User: What is the starting design, and how does it sit on its target?

The target is an 8-oxo-dGTP diphosphatase from Magnetococcaceae: MSAGGAGKPLLLVSAALIEDAAGRVLLTQRKPRAHLPLCWEFPGGKVEAGETPEAALMREMREEVGIEIADLKPWRFVSHDYATFHLLMPLFSCRIASGEPQALDVHAVAWFERDQLRALDWPPADEPLLEALLAQ

The binder is a nanobody: EVQLQASGGGLVQPGGSLRLSCAASGITFSSYFVSWYRQAPGKQREVVATIGRTGNTYYQDSVEGRFTISRDMAKNTVYLQMNSLKPEDTAVYFCNATRDVYGEETYWGQGTQVTVSS

Folding the sequences together gives this model.
């Protein structure tokens, strides 16, 4: 239904914290689009109508990265107010159950050492998640 | 008021070089992702290079190794050094400053024409 008179819509995005045995973190790089191309971020995507956040994340990992994930545990979330919508983004810690990460619908995917994370360029909405991760 | 002013375009022979400048007022570039885009006649606008808030740089494959994006924080200006120019680099070039992946606080400069021709 129309959001024009009903206030600001909610955008729900699920994201994954995936670490390998060496403690590296898996990130994806945005495809070139209208703005903020090539920024690195936690893998994930929009939760669609009829999906749980967990189901959306599993779907996105298959579509974008070509992996099956398991043992999803809520870790943290971002609640961020934009001019035209409100973002709510749960981050789930999880592991790869099968497959090798590939850039199927993202510009790139790569593993990063934790001491490399702060030097990357993050979307502003992801910065609190980065700080929480590095404080551990 | 936020304004981005792009300049430095021109006509150059293949193999030549140009440096584009994008000067900002009303914002401080260090808080933004700043990109150069280009648009050839009849084509969609495409990203060429981006400099992130931490100073990291990213390039479209077709220009990597030939183009360099940089910034001068004291002058609040971002540059695109274009070397080894090719006819396919002919386009109107635009600078863009964006705060977030979801398009909030996005500003565009006016275009500057780059023509690479014998």
């Amino acid at each position: 239904m129309s959001a024009g008179g009903a206030g600001k819509p909610l955008l729900l995005v699920s994201a994954a914290l995936i670490e390998d045995a060496a403690g590296r973190v898996l990130l994806t790089q945005r495809k070139p689009r209208a703005h903020l191309p090539l920024c690195w971020e936690f893998p994930g995507g929009k939760v669609e109508a009829g999906e749980t956040p967990e189901a959306a994340l599993m779907r996105e990992m298959r579509e974008e990265v070509g992996i099956e994930i398991a043992d999803l545990k809520p870790w943290r979330f971002v609640s961020h107010d934009y001019a035209t919508f409100h973002l709510l983004m749960p981050l789930f810690s999880c592991r790869i159950a099968s497959g090798e990460p590939q850039a199927l619908d993202v510009h790139a995917v790569a593993w990063f050492e934790r001491d490399q994370l702060r030097a990357l360029d993050w979307p502003p909405a992801d910065e609190p998640l980065l700080e929480a991760l590095l404080a551990q | 008021e936020v304004q981005l002013q792009a300049s430095g375009g021109g006509l150059v022979q293949p193999g030549g070089s140009l440096r584009l400048s994008c000067a900002a007022s009303g914002i401080t570039f260090s808080s933004y992702f700043v990109s150069w885009y280009r648009q050839a006649p009849g084509k969609q606008r495409e990203v060429v290079a981006t400099i992130g808030r931490t100073g990291n740089t990213y390039y479209q494959d077709s220009v990597e190794g030939r183009f360099t994006i940089s910034r001068d924080m004291a002058k609040n200006t971002v540059y695109l050094q274009m070397n080894s120019l090719k006819p396919e680099d002919t386009a109107v070039y635009f600078c863009n400053a964006t705060r977030d992946v979801y398009g909030e606080e996005t500003y565009w400069g006016q275009g500057t024409q780059v023509t690479v021709s014998s």

Reply: All structures and outcomes here come from a structure prediction model, not measurement, and real binding may differ. Numbering runs sequentially along each chain, without an antibody scheme.

The binder's CDR2 hydrogen-bonds to target Ala119, Asp121 and Trp122. CDR3 reaches from target His35 and Leu36 to a hydrophobic patch of Leu11, Tyr82, Phe85 and Leu87. Binder Phe33, in CDR1, rests against target Leu36, Cys39 and Asp121.

User: What do Thr50Ser and Gly103Glu do to the binder?

Reply: The pair is predicted to be tolerated. In CDR2, Ser50 trades a faint contact with target Pro37 for packing against Leu38. In CDR3, Glu103 meets target Tyr82, whereas glycine grazed His35. The starting design remains the reference, the best so far.

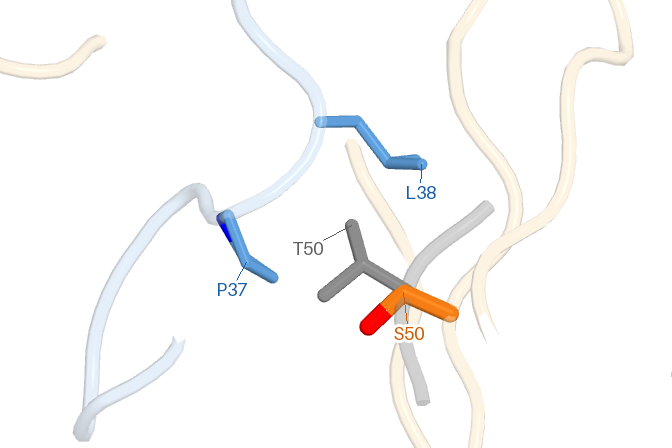
Thr50Ser beside target Pro37 and Leu38, with the old side chain gray, the new orange and target residues blue. These views use one predicted model apiece and draw its polar contacts as dashes; the discussion ignores those that don't recur across predictions.

User: And Arg53Ile with Thr54Ala, in CDR2?

Reply: This variant is predicted to bind far more tightly and becomes the reference. Arg53's salt bridge to target Glu127 disappears, as do side-chain hydrogen bonds from both positions, but both keep backbone bonds to target Asp121. Binder Phe33 gains target Pro37 and Pro123. Smaller, nonpolar side chains may let the loop settle better, though neither mutation is isolated.

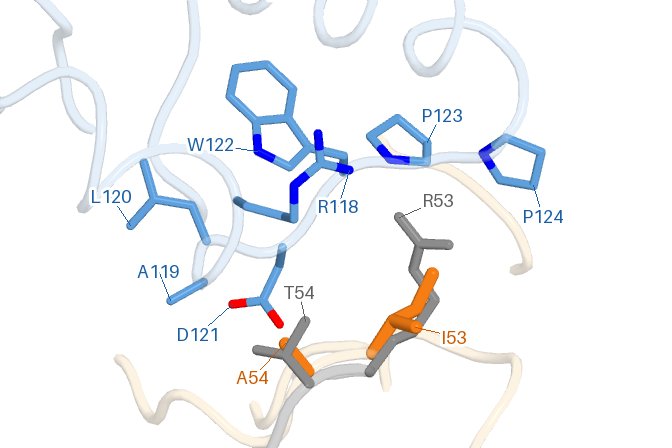
Arg53Ile and Thr54Ala along target Arg118 to Pro124.

User: How about Tyr58Phe with Tyr102Ile?

Reply: Together they are predicted to be severely damaging. In CDR2, Phe58 lacks the hydroxyl that bonded to target Asp121. In CDR3, Ile102 only brushes the target, whereas tyrosine lay against Tyr82 and Leu87 and bonded to Asp126. Either loss could be responsible.

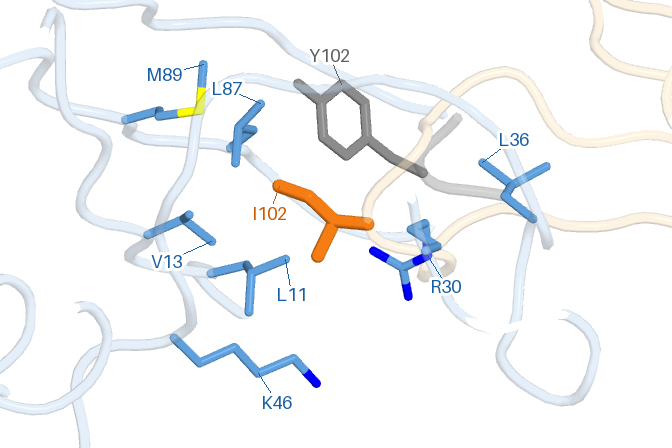
Tyr102Ile near target Leu11, Arg30, Leu36 and Leu87.

User: What about Tyr59Asn, Arg99Gly and Gly103Thr?

Reply: The variant underperforms badly in silico. All three original residues had only marginal contacts. Thr103 now meets target Tyr82 and Phe85, but the pose shifts and binder Phe33 loses target Pro37 and Pro123. Moving a glycine within CDR3 may reshape the loop; no single mutation can be blamed.

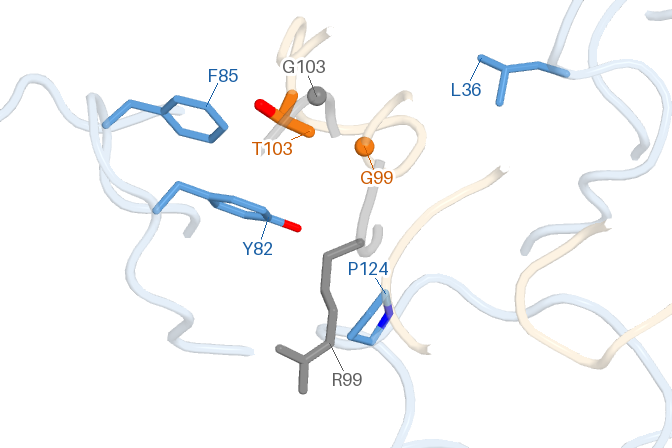
Gly103Thr and Arg99Gly with target Leu36, Tyr82, Phe85 and Pro124.

User: What does Glu104Phe do?

Reply: It is predicted to bind more weakly. This CDR3 glutamate lay against target Tyr82 and hydrogen-bonded to the Ala83 backbone. Phenylalanine meets target Phe85 instead, and the pose shifts, suggesting that the polar contact helps position the loop.

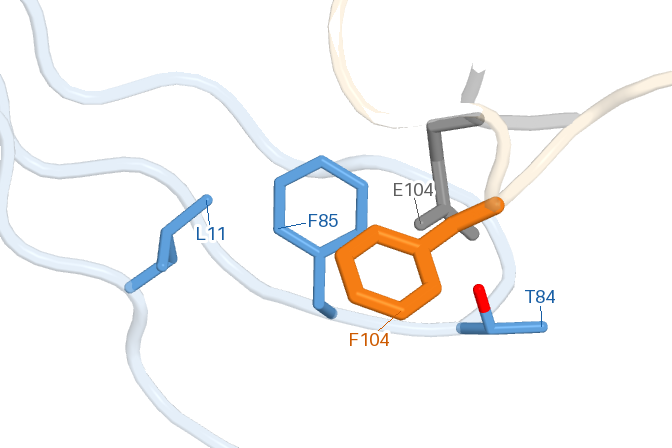
Glu104Phe near target Leu11, Thr84 and Phe85, with the old binder laid onto the new pose.

User: And Tyr58Phe with Val101Leu?

Reply: The prediction is essentially unchanged, so the reference stays. Phe58 loses target Asp121 but keeps Gln29, Leu38, Cys39 and Trp40. In CDR3, Leu101 preserves the backbone bond to target Arg30. The hydroxyl at 58 looks dispensable here, which points to Tyr102Ile as the likelier cause of the earlier loss.

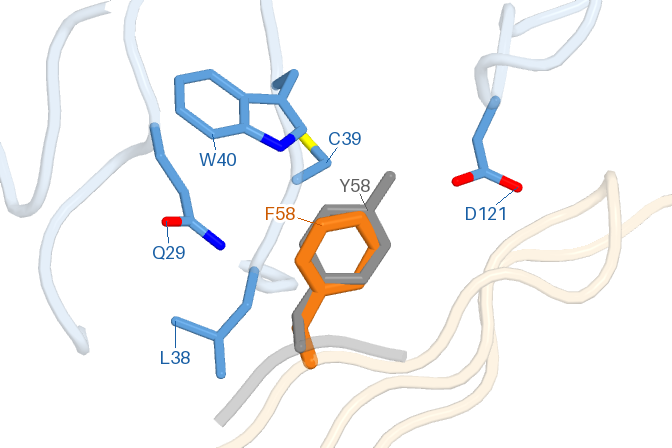
Tyr58Phe among target Gln29, Leu38, Cys39, Trp40 and Asp121.

User: What if Val101Leu comes with Asn56Tyr?

Reply: That combination is predicted to be highly damaging, and the model cannot place the binder reliably. Asn56, in CDR2, had hydrogen-bonded to target Asp121 and the Ala119 backbone. Since Leu101 was just accommodated, replacing this compact amide with a bulky ring is the main suspect.

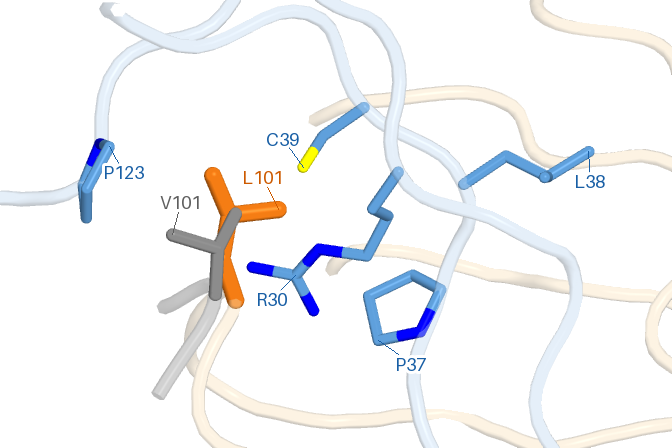
Val101Leu with target Arg30, Pro37, Leu38, Cys39 and Pro123.

User: How do Ser35Gly, Tyr59Phe and Tyr102Trp fare?

Reply: They underperform the reference in silico. Binder positions 35, in CDR1, and 59, in CDR2, lose already faint contacts. Trp102 spreads onto target Leu11, Val13 and Phe85 but drops the bond to Asp126. Broader hydrophobic contact does not ensure a gain, though the three effects cannot be separated.

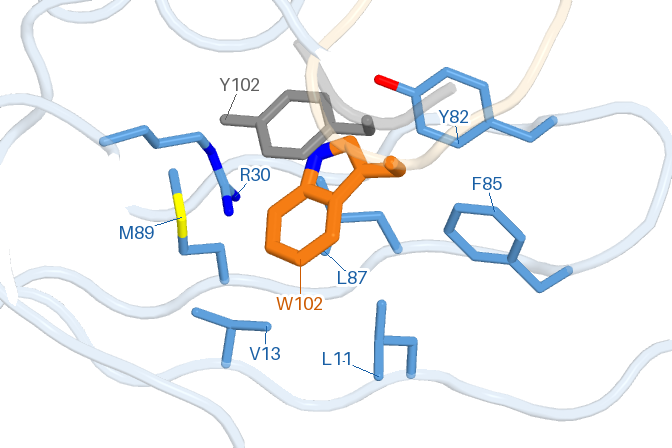
Tyr102Trp among target Leu11, Val13, Tyr82, Phe85 and Leu87.

User: What about Asn56Tyr with Tyr58Arg?

Reply: Binding is predicted to be far weaker, with no trustworthy placement. The mutations remove Asn56's hydrogen-bonding amide and the ring that covered target Leu38 to Trp40. Both variants carrying Tyr56 lose their pose, which strengthens the suspicion about it and leaves Arg58's effect unclear.

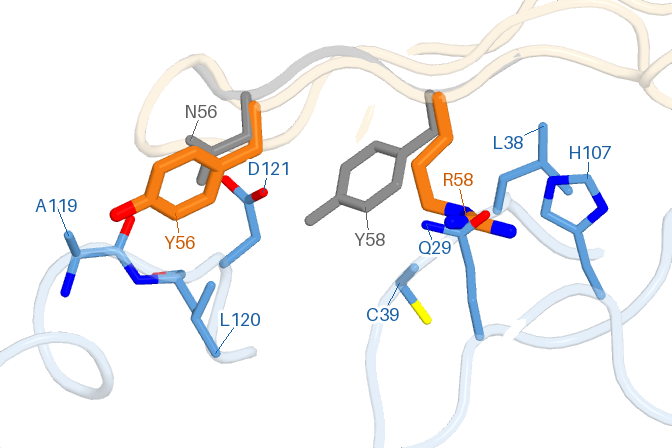
Tyr58Arg and Asn56Tyr near target Leu38, Ala119 and Asp121, with the variant laid onto the earlier pose.

User: And Tyr102Asn alone?

Reply: It is predicted to be damaging. Asparagine meets target Phe85 but gives up Tyr82, Leu87 and the bond to Asp126. A short polar side chain probably covers this hydrophobic patch less well than tyrosine.

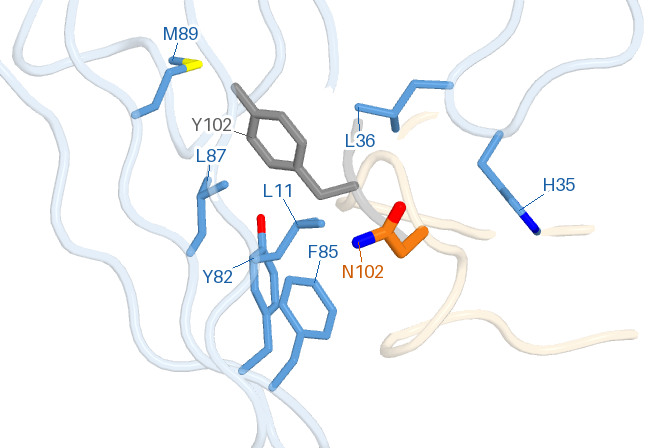
Tyr102Asn near target Leu11, Tyr82, Phe85 and Leu87.

User: What happens with Thr98Asp, in CDR3?

Reply: This mutation is predicted to be advantageous and joins the reference. Threonine rested against target Pro37; aspartate hydrogen-bonds to His35 and contacts Leu36. Binder Phe33 also gains target Leu36, Cys39 and Trp122, while losing Pro37. A carboxylate is a plausible partner for the histidine and may anchor CDR3.

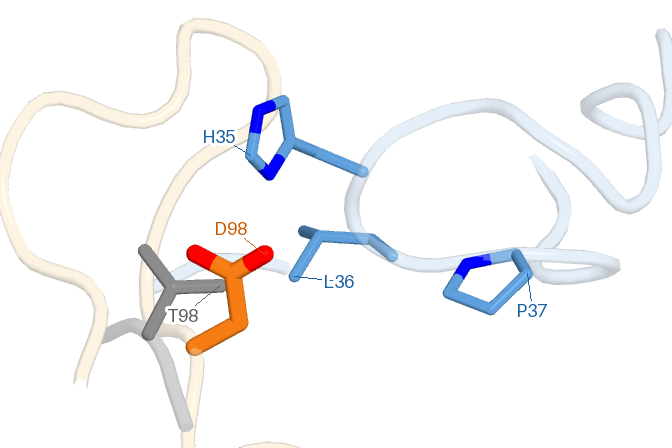
Thr98Asp beside target His35, Leu36 and Pro37.

User: How about Gly55Asn, Tyr59Phe and Val101Arg?

Reply: The variant outperforms the reference in silico, and all three mutations carry forward. Valine lay against target Arg30 and Leu36; Arg101 forms salt bridges with Glu41 and Asp126 and a backbone bond to Arg30, despite that residue's like charge. In CDR2, Asn55 loses a backbone bond to target Asp121, and position 59 still only grazes Leu38. Arginine is the likeliest contributor, but it is not isolated.

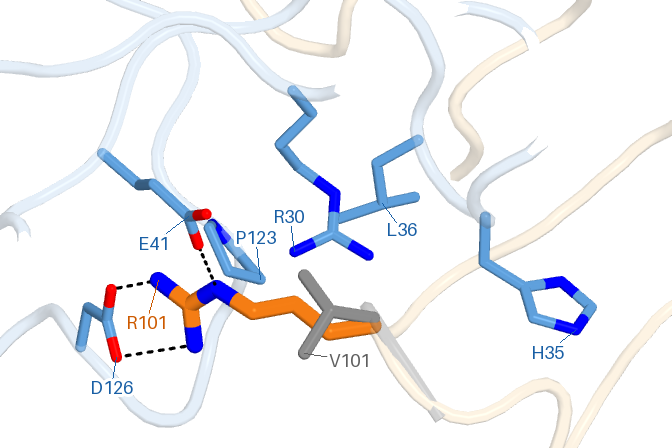
Val101Arg among target Arg30, Glu41, Pro123 and Asp126.

User: What does Gly103Leu do?

Reply: It is predicted to bind much more weakly. Leucine turns a faint contact with target His35 into packing and a backbone bond, but binder Arg101 loses target Pro123 and its bond to Arg30. Leucine may pull the loop out of place. Glycine is not necessarily required, since Glu103 was tolerated in an earlier background.

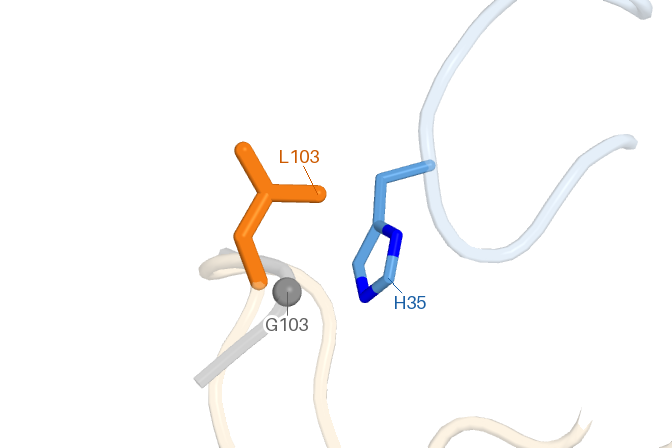
Gly103Leu beside target His35.

User: And Arg101Ile?

Reply: In silico, it underperforms. Isoleucine keeps target Pro123 and the backbone bond to Arg30, but cannot form salt bridges with Glu41 and Asp126. This supports the inference that those acidic residues favor a long, positive side chain.

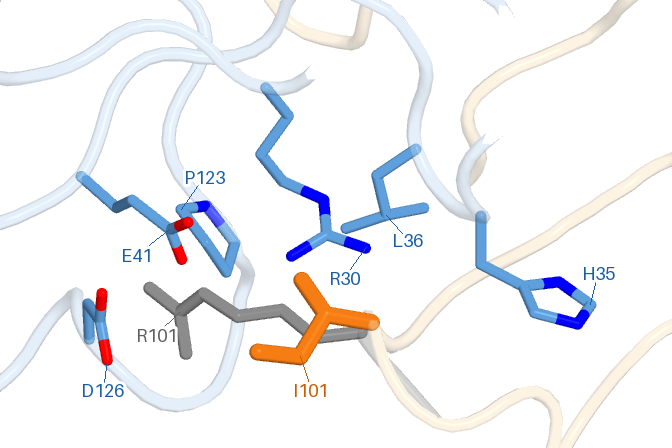
Arg101Ile among target Arg30, Leu36, Glu41, Pro123 and Asp126.

User: What about Asn55Gly with Asp98Glu?

Reply: Both together are predicted to be tolerated, without displacing the reference. Gly55 restores the backbone bond to target Asp121. Glu98 keeps the bond to target His35 and adds one to the Leu36 backbone. Either acid seems to serve, and Asn55 appears unnecessary.

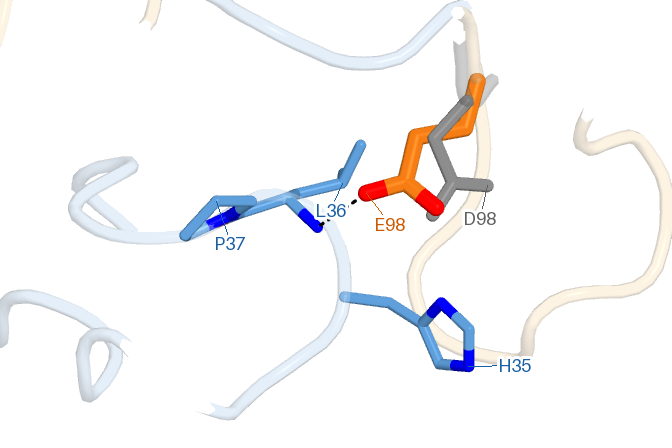
Asp98Glu beside target His35, Leu36 and Pro37.

User: And Phe59Trp?

Reply: It makes no real difference to the prediction, and Phe59 stays. Either ring only skims target Leu38, so the extra bulk probably has little to act on.

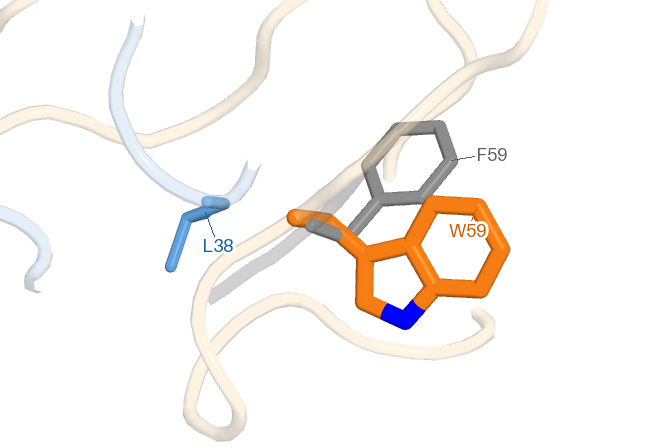
Phe59Trp near target Leu38.

User: Which design is best overall?

Reply: The one carrying Arg53Ile, Thr54Ala, Gly55Asn, Tyr59Phe, Thr98Asp and Val101Arg. Its interface is confidently modelled, and it is predicted to bind far more tightly than the start.

Its sequence is: EVQLQASGGGLVQPGGSLRLSCAASGITFSSYFVSWYRQAPGKQREVVATIGIANNTYFQDSVEGRFTISRDMAKNTVYLQMNSLKPEDTAVYFCNADRDRYGEETYWGQGTQVTVSS

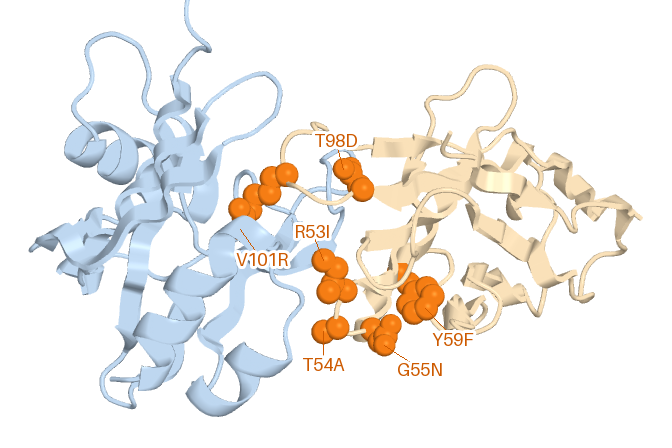
The final complex, with the target pale blue, the binder pale orange and side chains that differ from the start as orange spheres.

User: What does this target want from a binder?

Reply: The predictions favor a CDR2 that surrounds target Asp121, with nonpolar Ile53 and Ala54 offering backbone hydrogen bonds, a compact amide at 56, and an aromatic ring at 58 over target Leu38 and Cys39. Binder Phe33, never varied, packs nearby.

In CDR3, they favor an acid at 98 for target His35, arginine at 101 for target Glu41 and Asp126, tyrosine at 102 on the hydrophobic patch, and glutamate at 104 for the target backbone at Ala83. Binder positions 55 and 59 look more permissive.

They argue against Leu103, Asn102, Phe104 and replacing Arg101 with isoleucine. Tyr56 and Ile102 are also best avoided, though they appear only alongside other mutations. New contacts seem to help only when the existing anchors stay in place.